The starting design is a 91-residue minibinder set against an SMI1/KNR4 family protein from Paracidovorax.

Target sequence: MQKTKISELLDACSVLNLPAKEISAENFEDKKNEIFKKFRPEQTVNHYSIGGDSIVLPTEDYEFTLFENFPDIGFLLFFGNDSKEGCLSIEGLSKLSKIMENCYGMEYFVSEQDASFLISVNWYVINLQGAAKEWMPR

Starting binder: SNFAGKLKVTNRDADEIAKEILEKHKGKDYYLYEQTKNMSEEEAKEWLAKYFRENLRPGVELLMSYSLTEEQALRVIVKEAMPRNQAIAAQ

Folding the sequences together gives this model.
């Protein structure tokens, strides 16, 4: 059958020898709603800037370099409400760039169990909200 | 070195291949923009994926020859096509 984005990410984690666990869409739904309610991300370029509580970076310039400077913590990787896929729990946020080098054409979100931050990656921009704003290199 | 047969490519290599595929298909850029300009972004992505699946087989198959699935190949081609639509819209 069709290969899912989660299965593609699991394959990448396996090649990189990174521990990862799948969380079903059913089991992740409440956490996903909690995260989205807290951060209320926008999916369109340049349309969400109210409040000034996010840092916006061009994806093409930052996608494969930005995360190397981030703390090496466990994270949750998941998708927007137009997706039926669940979530992947991965150890090693600093390795996200390497994971994505082994995947193709994805837009995604990154958070963690306590919802202390949200990273939103679409094809145009990366949005950093919450604690993630403090991880920017100087 | 040149590789014949199935070798995996990185995300960035796949993006470059898709750019080349779309450059060879650029005679259709205005048509694709016109077909999608009144759609939401998600609708445009879906429409373009269907279009490329049916009308860009050599490009899709080229990416698949580097061990991408059809779905991965389509996602990469659509990813690279969206900025071309934006460039036409800005004219």
């Amino acid at each position: 059958m069709q290969k899912t984005k989660i299965s593609e990410l699991l394959d990448a984690c396996s090649v990189l020898n990174l521990p990862a666990k799948e969380i079903s869409a059913e089991n992740f739904e409440d956490k996903k709603n909690e995260i989205f309610k807290k951060f209320r991300p926008e999916q369109t370029v340049n349309h969400y800037s109210i409040g000034g509580d996010s840092i916006v970076l061009p994806t093409e310039d930052y996608e494969f370099t930005l995360f190397e400077n981030f703390p090496d913590i466990g994270f949750l990787l998941f998708f927007g409400n137009d997706s039926k896929e669940g979530c992947l729990s991965i150890e090693g946020l600093s390795k996200l760039s390497k994971i994505m080098e082994n995947c193709y054409g994805m837009e995604y979100f990154v958070s963690e169990q306590d919802a202390s931050f949200l990273i939103s990656v679409n094809w145009y921009v990366i949005n950093l909200q919450g604690a993630a704003k403090e991880w920017m290199p100087r | 070195s040149n590789f014949a047969g199935k070798l995996k490519v990185t995300n960035r290599d796949a993006d470059e291949i898709a750019k080349e595929i779309l450059e060879k298909h650029k005679g259709k850029d205005y048509y694709l923009y016109e077909q999608t300009k009144n759609m939401s972004e998600e609708e445009a992505k879906e429409w373009l994926a269907k279009y490329f699946r049916e009308n860009l087989r050599p490009g899709v198959e080229l990416l698949m020859s580097y061990s991408l699935t059809e779905e991965q190949a389509l996602r990469v081609i659509v990813k690279e096509a969206m900025p071309r639509n934006q460039a036409i819209a800005a004219q």

The binder's helix 1 and the loop before it meet target F64, E101 and Y104. Helix 2 faces target D82 and E107, while helix 4 runs past target E8, Y104, W123 and Y124. All structures and binding effects here are inferred by computation, not observed. Each variant is compared with the parent, the best design so far, and its substitutions carry forward only if it becomes the new parent.

Q: True or false: changing E to N at binder position 42 is predicted to improve on the parent.

A: True, and this variant becomes the parent. E42, in helix 2, sits near two target acids, D82 and E107. Neutral asparagine still packs against D82 and now hydrogen-bonds to it, probably replacing repulsion with attraction.

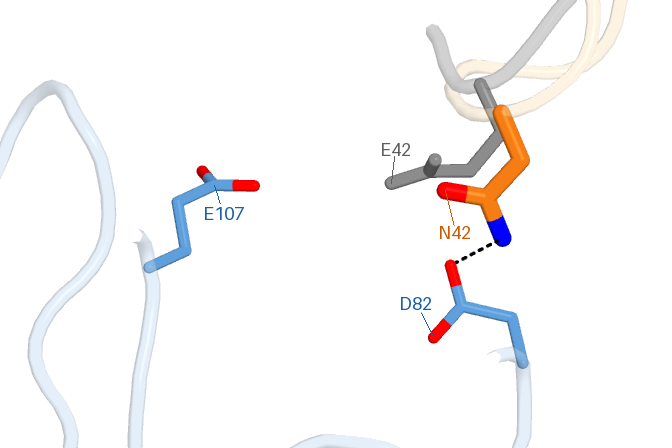
E to N at position 42 beside target D82 and E107, with the old side chain gray, the new one orange and target residues blue. The close-ups each come from a single predicted structure, whose polar contacts are dashed; the text goes by what most predictions agree on, which may be fewer bonds.

Q: Would R to W at position 12, with M to V at position 82, strengthen the predicted grip?

A: No, it is predicted to be far weaker, with no reliable placement on the target. In the parent, R12 rests on target F64 and M82 on target W123. Bulky tryptophan or short, branched valine may fit poorly, but their effects cannot be separated.

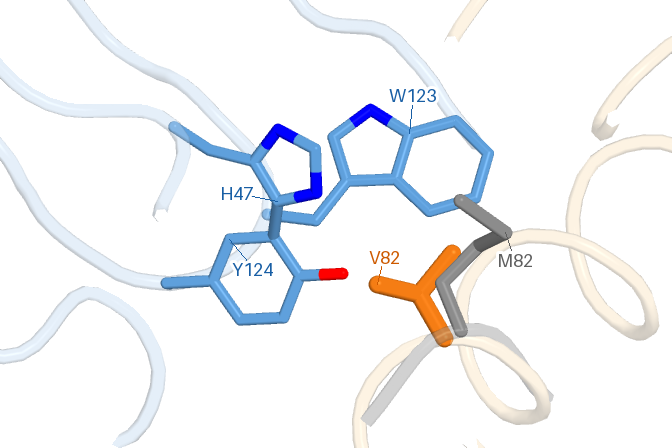
M to V at position 82, overlaid on the parent's pose, with target H47, W123 and Y124.

Q: How would Q to R at position 86 change the modelled interaction?

A: It would strengthen it greatly, giving a new parent. This helix 4 position loses a hydrogen bond to target H47 but keeps touching target Y124. Binder E41 now packs against and hydrogen-bonds to Y124 and no longer crowds target E107, so the benefit may be indirect.

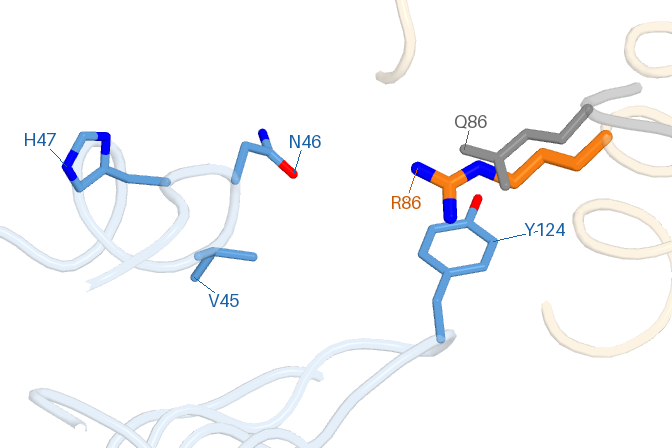
Q to R at position 86, with target H47 and Y124.

Q: True or false: K to E at position 79 is predicted to outperform the parent.

A: False, it does far worse and finds no convincing pose. Binder K79, in helix 4, forms a salt bridge with target E63 and lies against target W123. Reversing the charge probably turns that attraction into repulsion.

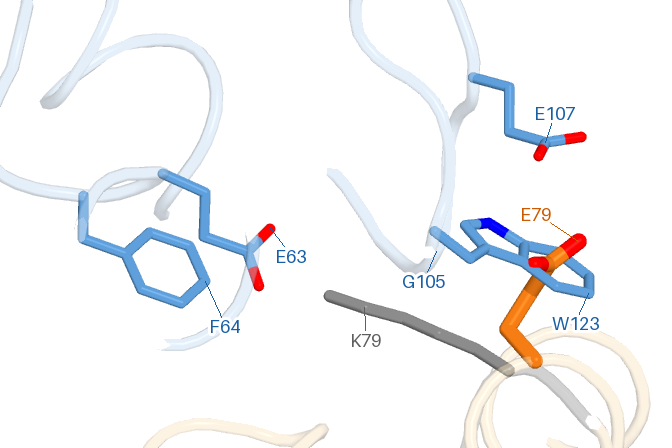
K to E at position 79, overlaid on the parent's pose, with target E63 and W123.

Q: Would S to R at position 1, D to N at 15, N to E at 42 and P to L at 83 together tighten predicted binding?

A: Yes, and all four carry forward. N15 removes a negative charge near target E63, L83 packs on target Y124 as proline did, and position 1 makes no lasting contact either way. Restoring E42 gives up the hydrogen bond to target D82 and brings back like-charge neighbors. The combination evidently outweighs that cost, though no single substitution can be credited.

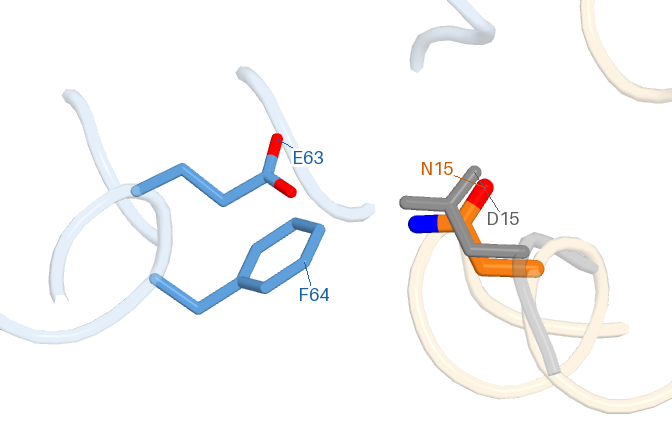
D to N at position 15, with target E63 and F64.

Q: How would N to R at position 11, L to W at 68, V to W at 78 and K to F at 79 affect predicted binding?

A: They would weaken it sharply, and the binder docks differently. R11 takes over the salt bridge to target E63, but loses N11's hydrogen bonds to target M100 and E101. W68 loses L68's contact with target Y104, and positions 78 and 79 both leave target W123. The larger side chains may not fit the original arrangement.

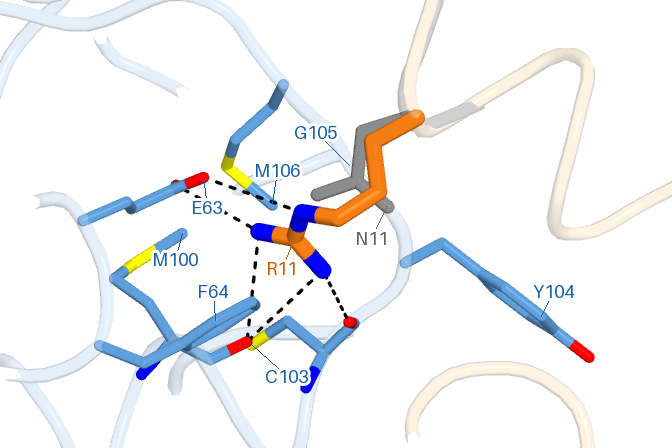
N to R at position 11, with the old binder overlaid on the new pose, near target E63, F64 and C103.

Q: True or false: R to K at position 12, with K to Q at 79, is predicted to beat the parent.

A: False, it falls far behind and shifts the pose. R12 packs on target F64 and forms a salt bridge with target E101, whereas K12 pairs with target E60. Neutral Q79 keeps neither the bridge to target E63 nor the contact with target W123. Either loss could be responsible.

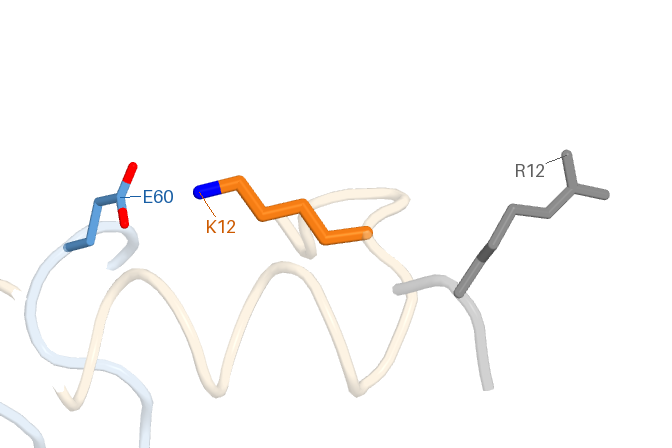
R to K at position 12, with the old binder overlaid on the new pose, near target E60.

Q: Would N to D at position 15, with R to L at 75, strengthen the modelled grip?

A: No, it is predicted to weaken severely, leaving no dependable pose. Leucine cannot reproduce R75's salt bridge to target E8 or its hydrogen bond to the target Y104 backbone. Earlier parents tolerated D15 near target E63, so position 75 is the likelier cause.

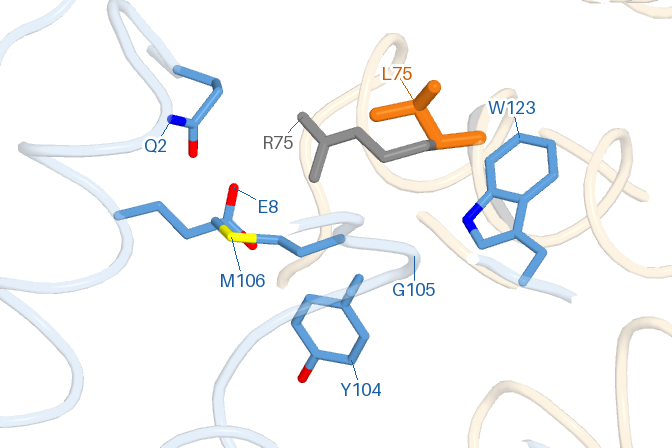
R to L at position 75, overlaid on the parent's pose, with target E8, Y104 and G105.

Q: How would V to W at position 9, with L to N at 83, change the predicted interaction?

A: It would be much weaker, with the binder's placement uncertain. The backbone of loop residue V9 hydrogen-bonds to target Y104, and L83 packs on target Y124. Tryptophan might disturb the loop, and polar asparagine might suit the aromatic ring less well.

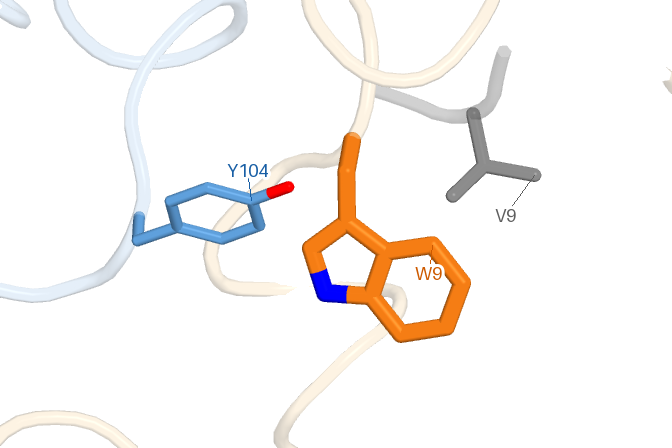
V to W at position 9, with target Y104.

Q: True or false: R to Y at position 12 is predicted to bind better than the parent.

A: False, it fares far worse, with no trustworthy pose. Arginine in helix 1 offers both a long chain against target F64 and a positive charge for target E101. Tyrosine lacks the charge and has a rigid ring, either of which may matter.

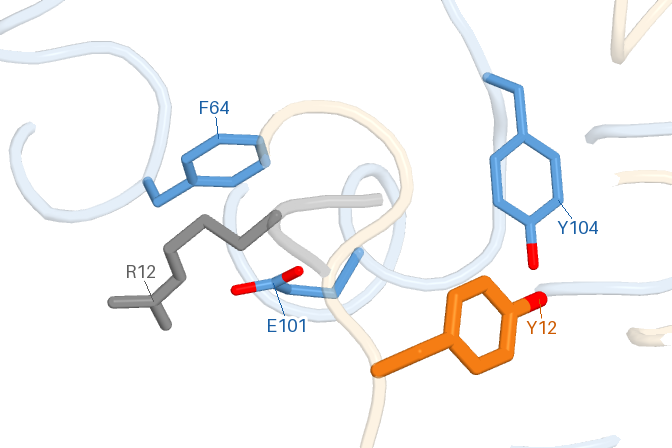
R to Y at position 12, overlaid on the parent's pose, with target F64 and E101.

Q: Would E to D at position 71 strengthen predicted binding?

A: No, it stays roughly level, and the parent stands. Both acids only brush target Q2 from helix 4, so shortening the side chain apparently costs little.

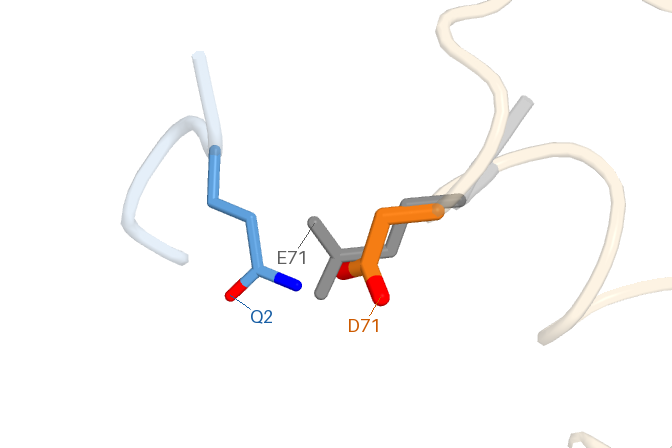
E to D at position 71, with target Q2.

Q: How would L to G at position 83 change the modelled interaction?

A: It would weaken it. Leucine packs against target Y124, which glycine hardly reaches. Losing that nonpolar contact is a plausible cause, and glycine may also loosen helix 4.

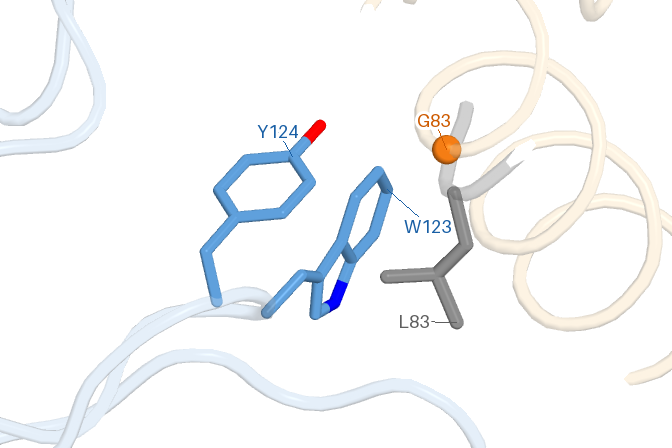
L to G at position 83, with target W123 and Y124.

Q: True or false: N to G at position 11, with E to H at 80, is predicted to outperform the parent.

A: True, and both join the parent. G11 keeps a backbone-to-backbone hydrogen bond with target E101 but sheds asparagine's other contacts, and position 80 has no stable target contact before or after. Binder N15 gains a hydrogen bond to target E63, while R12 loses its packing and backbone bond with E101. These contacts do not clearly explain the gain.

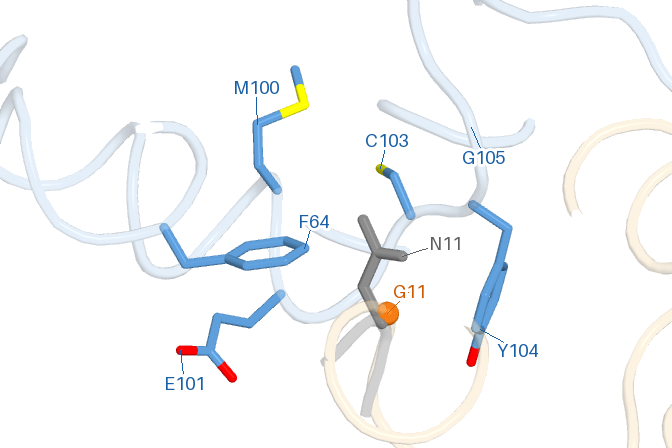
N to G at position 11, with target F64, E101 and C103.

Q: Would N to T at position 15, with K to S at 79, tighten the predicted grip?

A: No, predicted binding weakens. Both links to target E63 disappear: N15's hydrogen bond and K79's salt bridge. Short S79 only grazes target W123, and binder E41 moves from target Y124 to W123. Leaving E63 unpaired probably contributes.

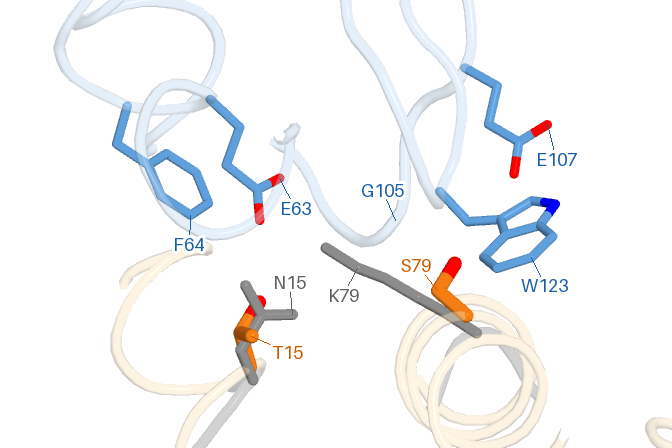
K to S at position 79 and N to T at position 15, with target E63, F64 and W123.

Q: How would E to L at position 71, with L to Q at 83, affect predicted binding?

A: It would drop steeply, with no credible pose. E71 only skims target Q2 and K3, while L83 packs on target Y124. This variant alone cannot show which substitution matters.

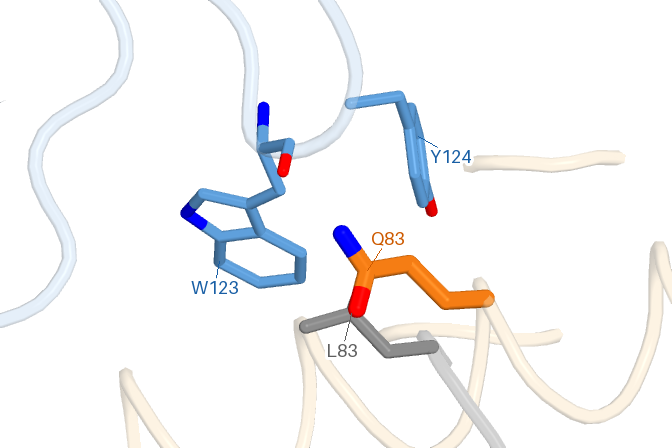
L to Q at position 83, overlaid on the parent's pose, with target W123 and Y124.

Q: True or false: E to L at position 71 alone is predicted to improve on the parent.

A: False, it too does far worse and lacks a reliable pose, so it could account for the previous result by itself. E71's faint contacts do not explain so large an effect. Since aspartate was tolerated, negative charge or polarity may matter here.

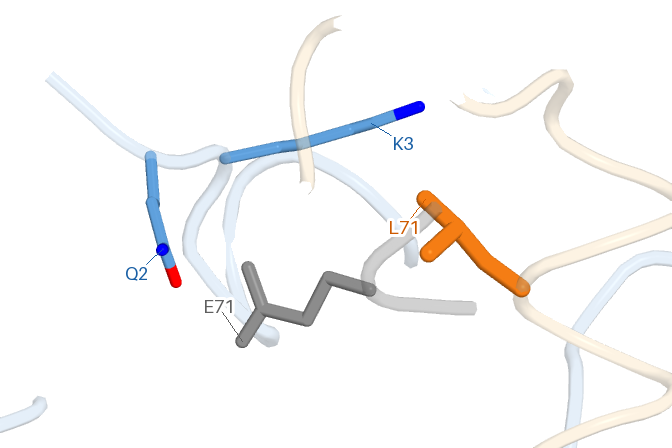
E to L at position 71, overlaid on the parent's pose, with target Q2 and K3.

The best design overall is the variant that introduced G11 and H80: RNFAGKLKVTGRDANEIAKEILEKHKGKDYYLYEQTKNMSEEEAKEWLAKYFRENLRPGVELLMSYSLTEEQALRVIVKHAMLRNRAIAAQ

It also carries R1, N15, L83 and R86, with position 42 back at its original E. It is predicted to bind far better than the starting design, with a confidently modelled interface.

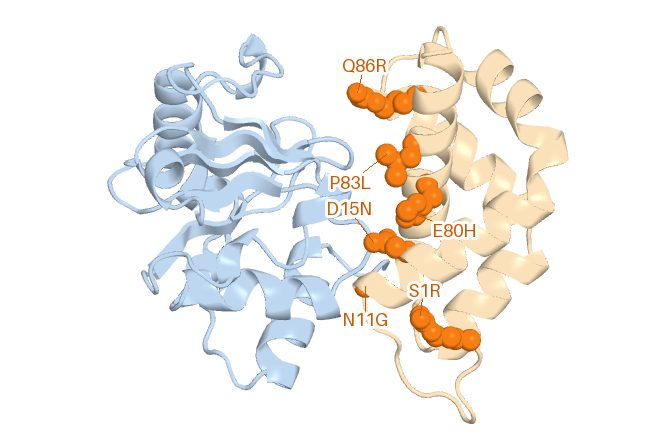
The final complex, with the target pale blue, the binder pale orange and side chains that differ from the start as orange spheres.

The predictions favor a binder that pairs the target's acids and covers its aromatic rings. Binder R12, R75 and K79 form salt bridges with target E101, E8 and E63, and K19 and K45 add bridges to target E60 and E107. Neutral, polar N15 also bonds to E63. Binder A14, L68 and V76 offer nonpolar surfaces to target Y104, while V78, M82 and L83 cover target W123 and Y124, joined by R86, the most clearly beneficial single substitution. Positions 9 and 11 contribute backbone hydrogen bonds, and 11 can be as small as glycine.

The predictions disfavor an acid at 79, tyrosine at 12, leucine in place of the acid at 71, and glycine at 83. Removing R75 or adding bulky aromatics at the interface also looks risky, although that evidence comes from combined substitutions.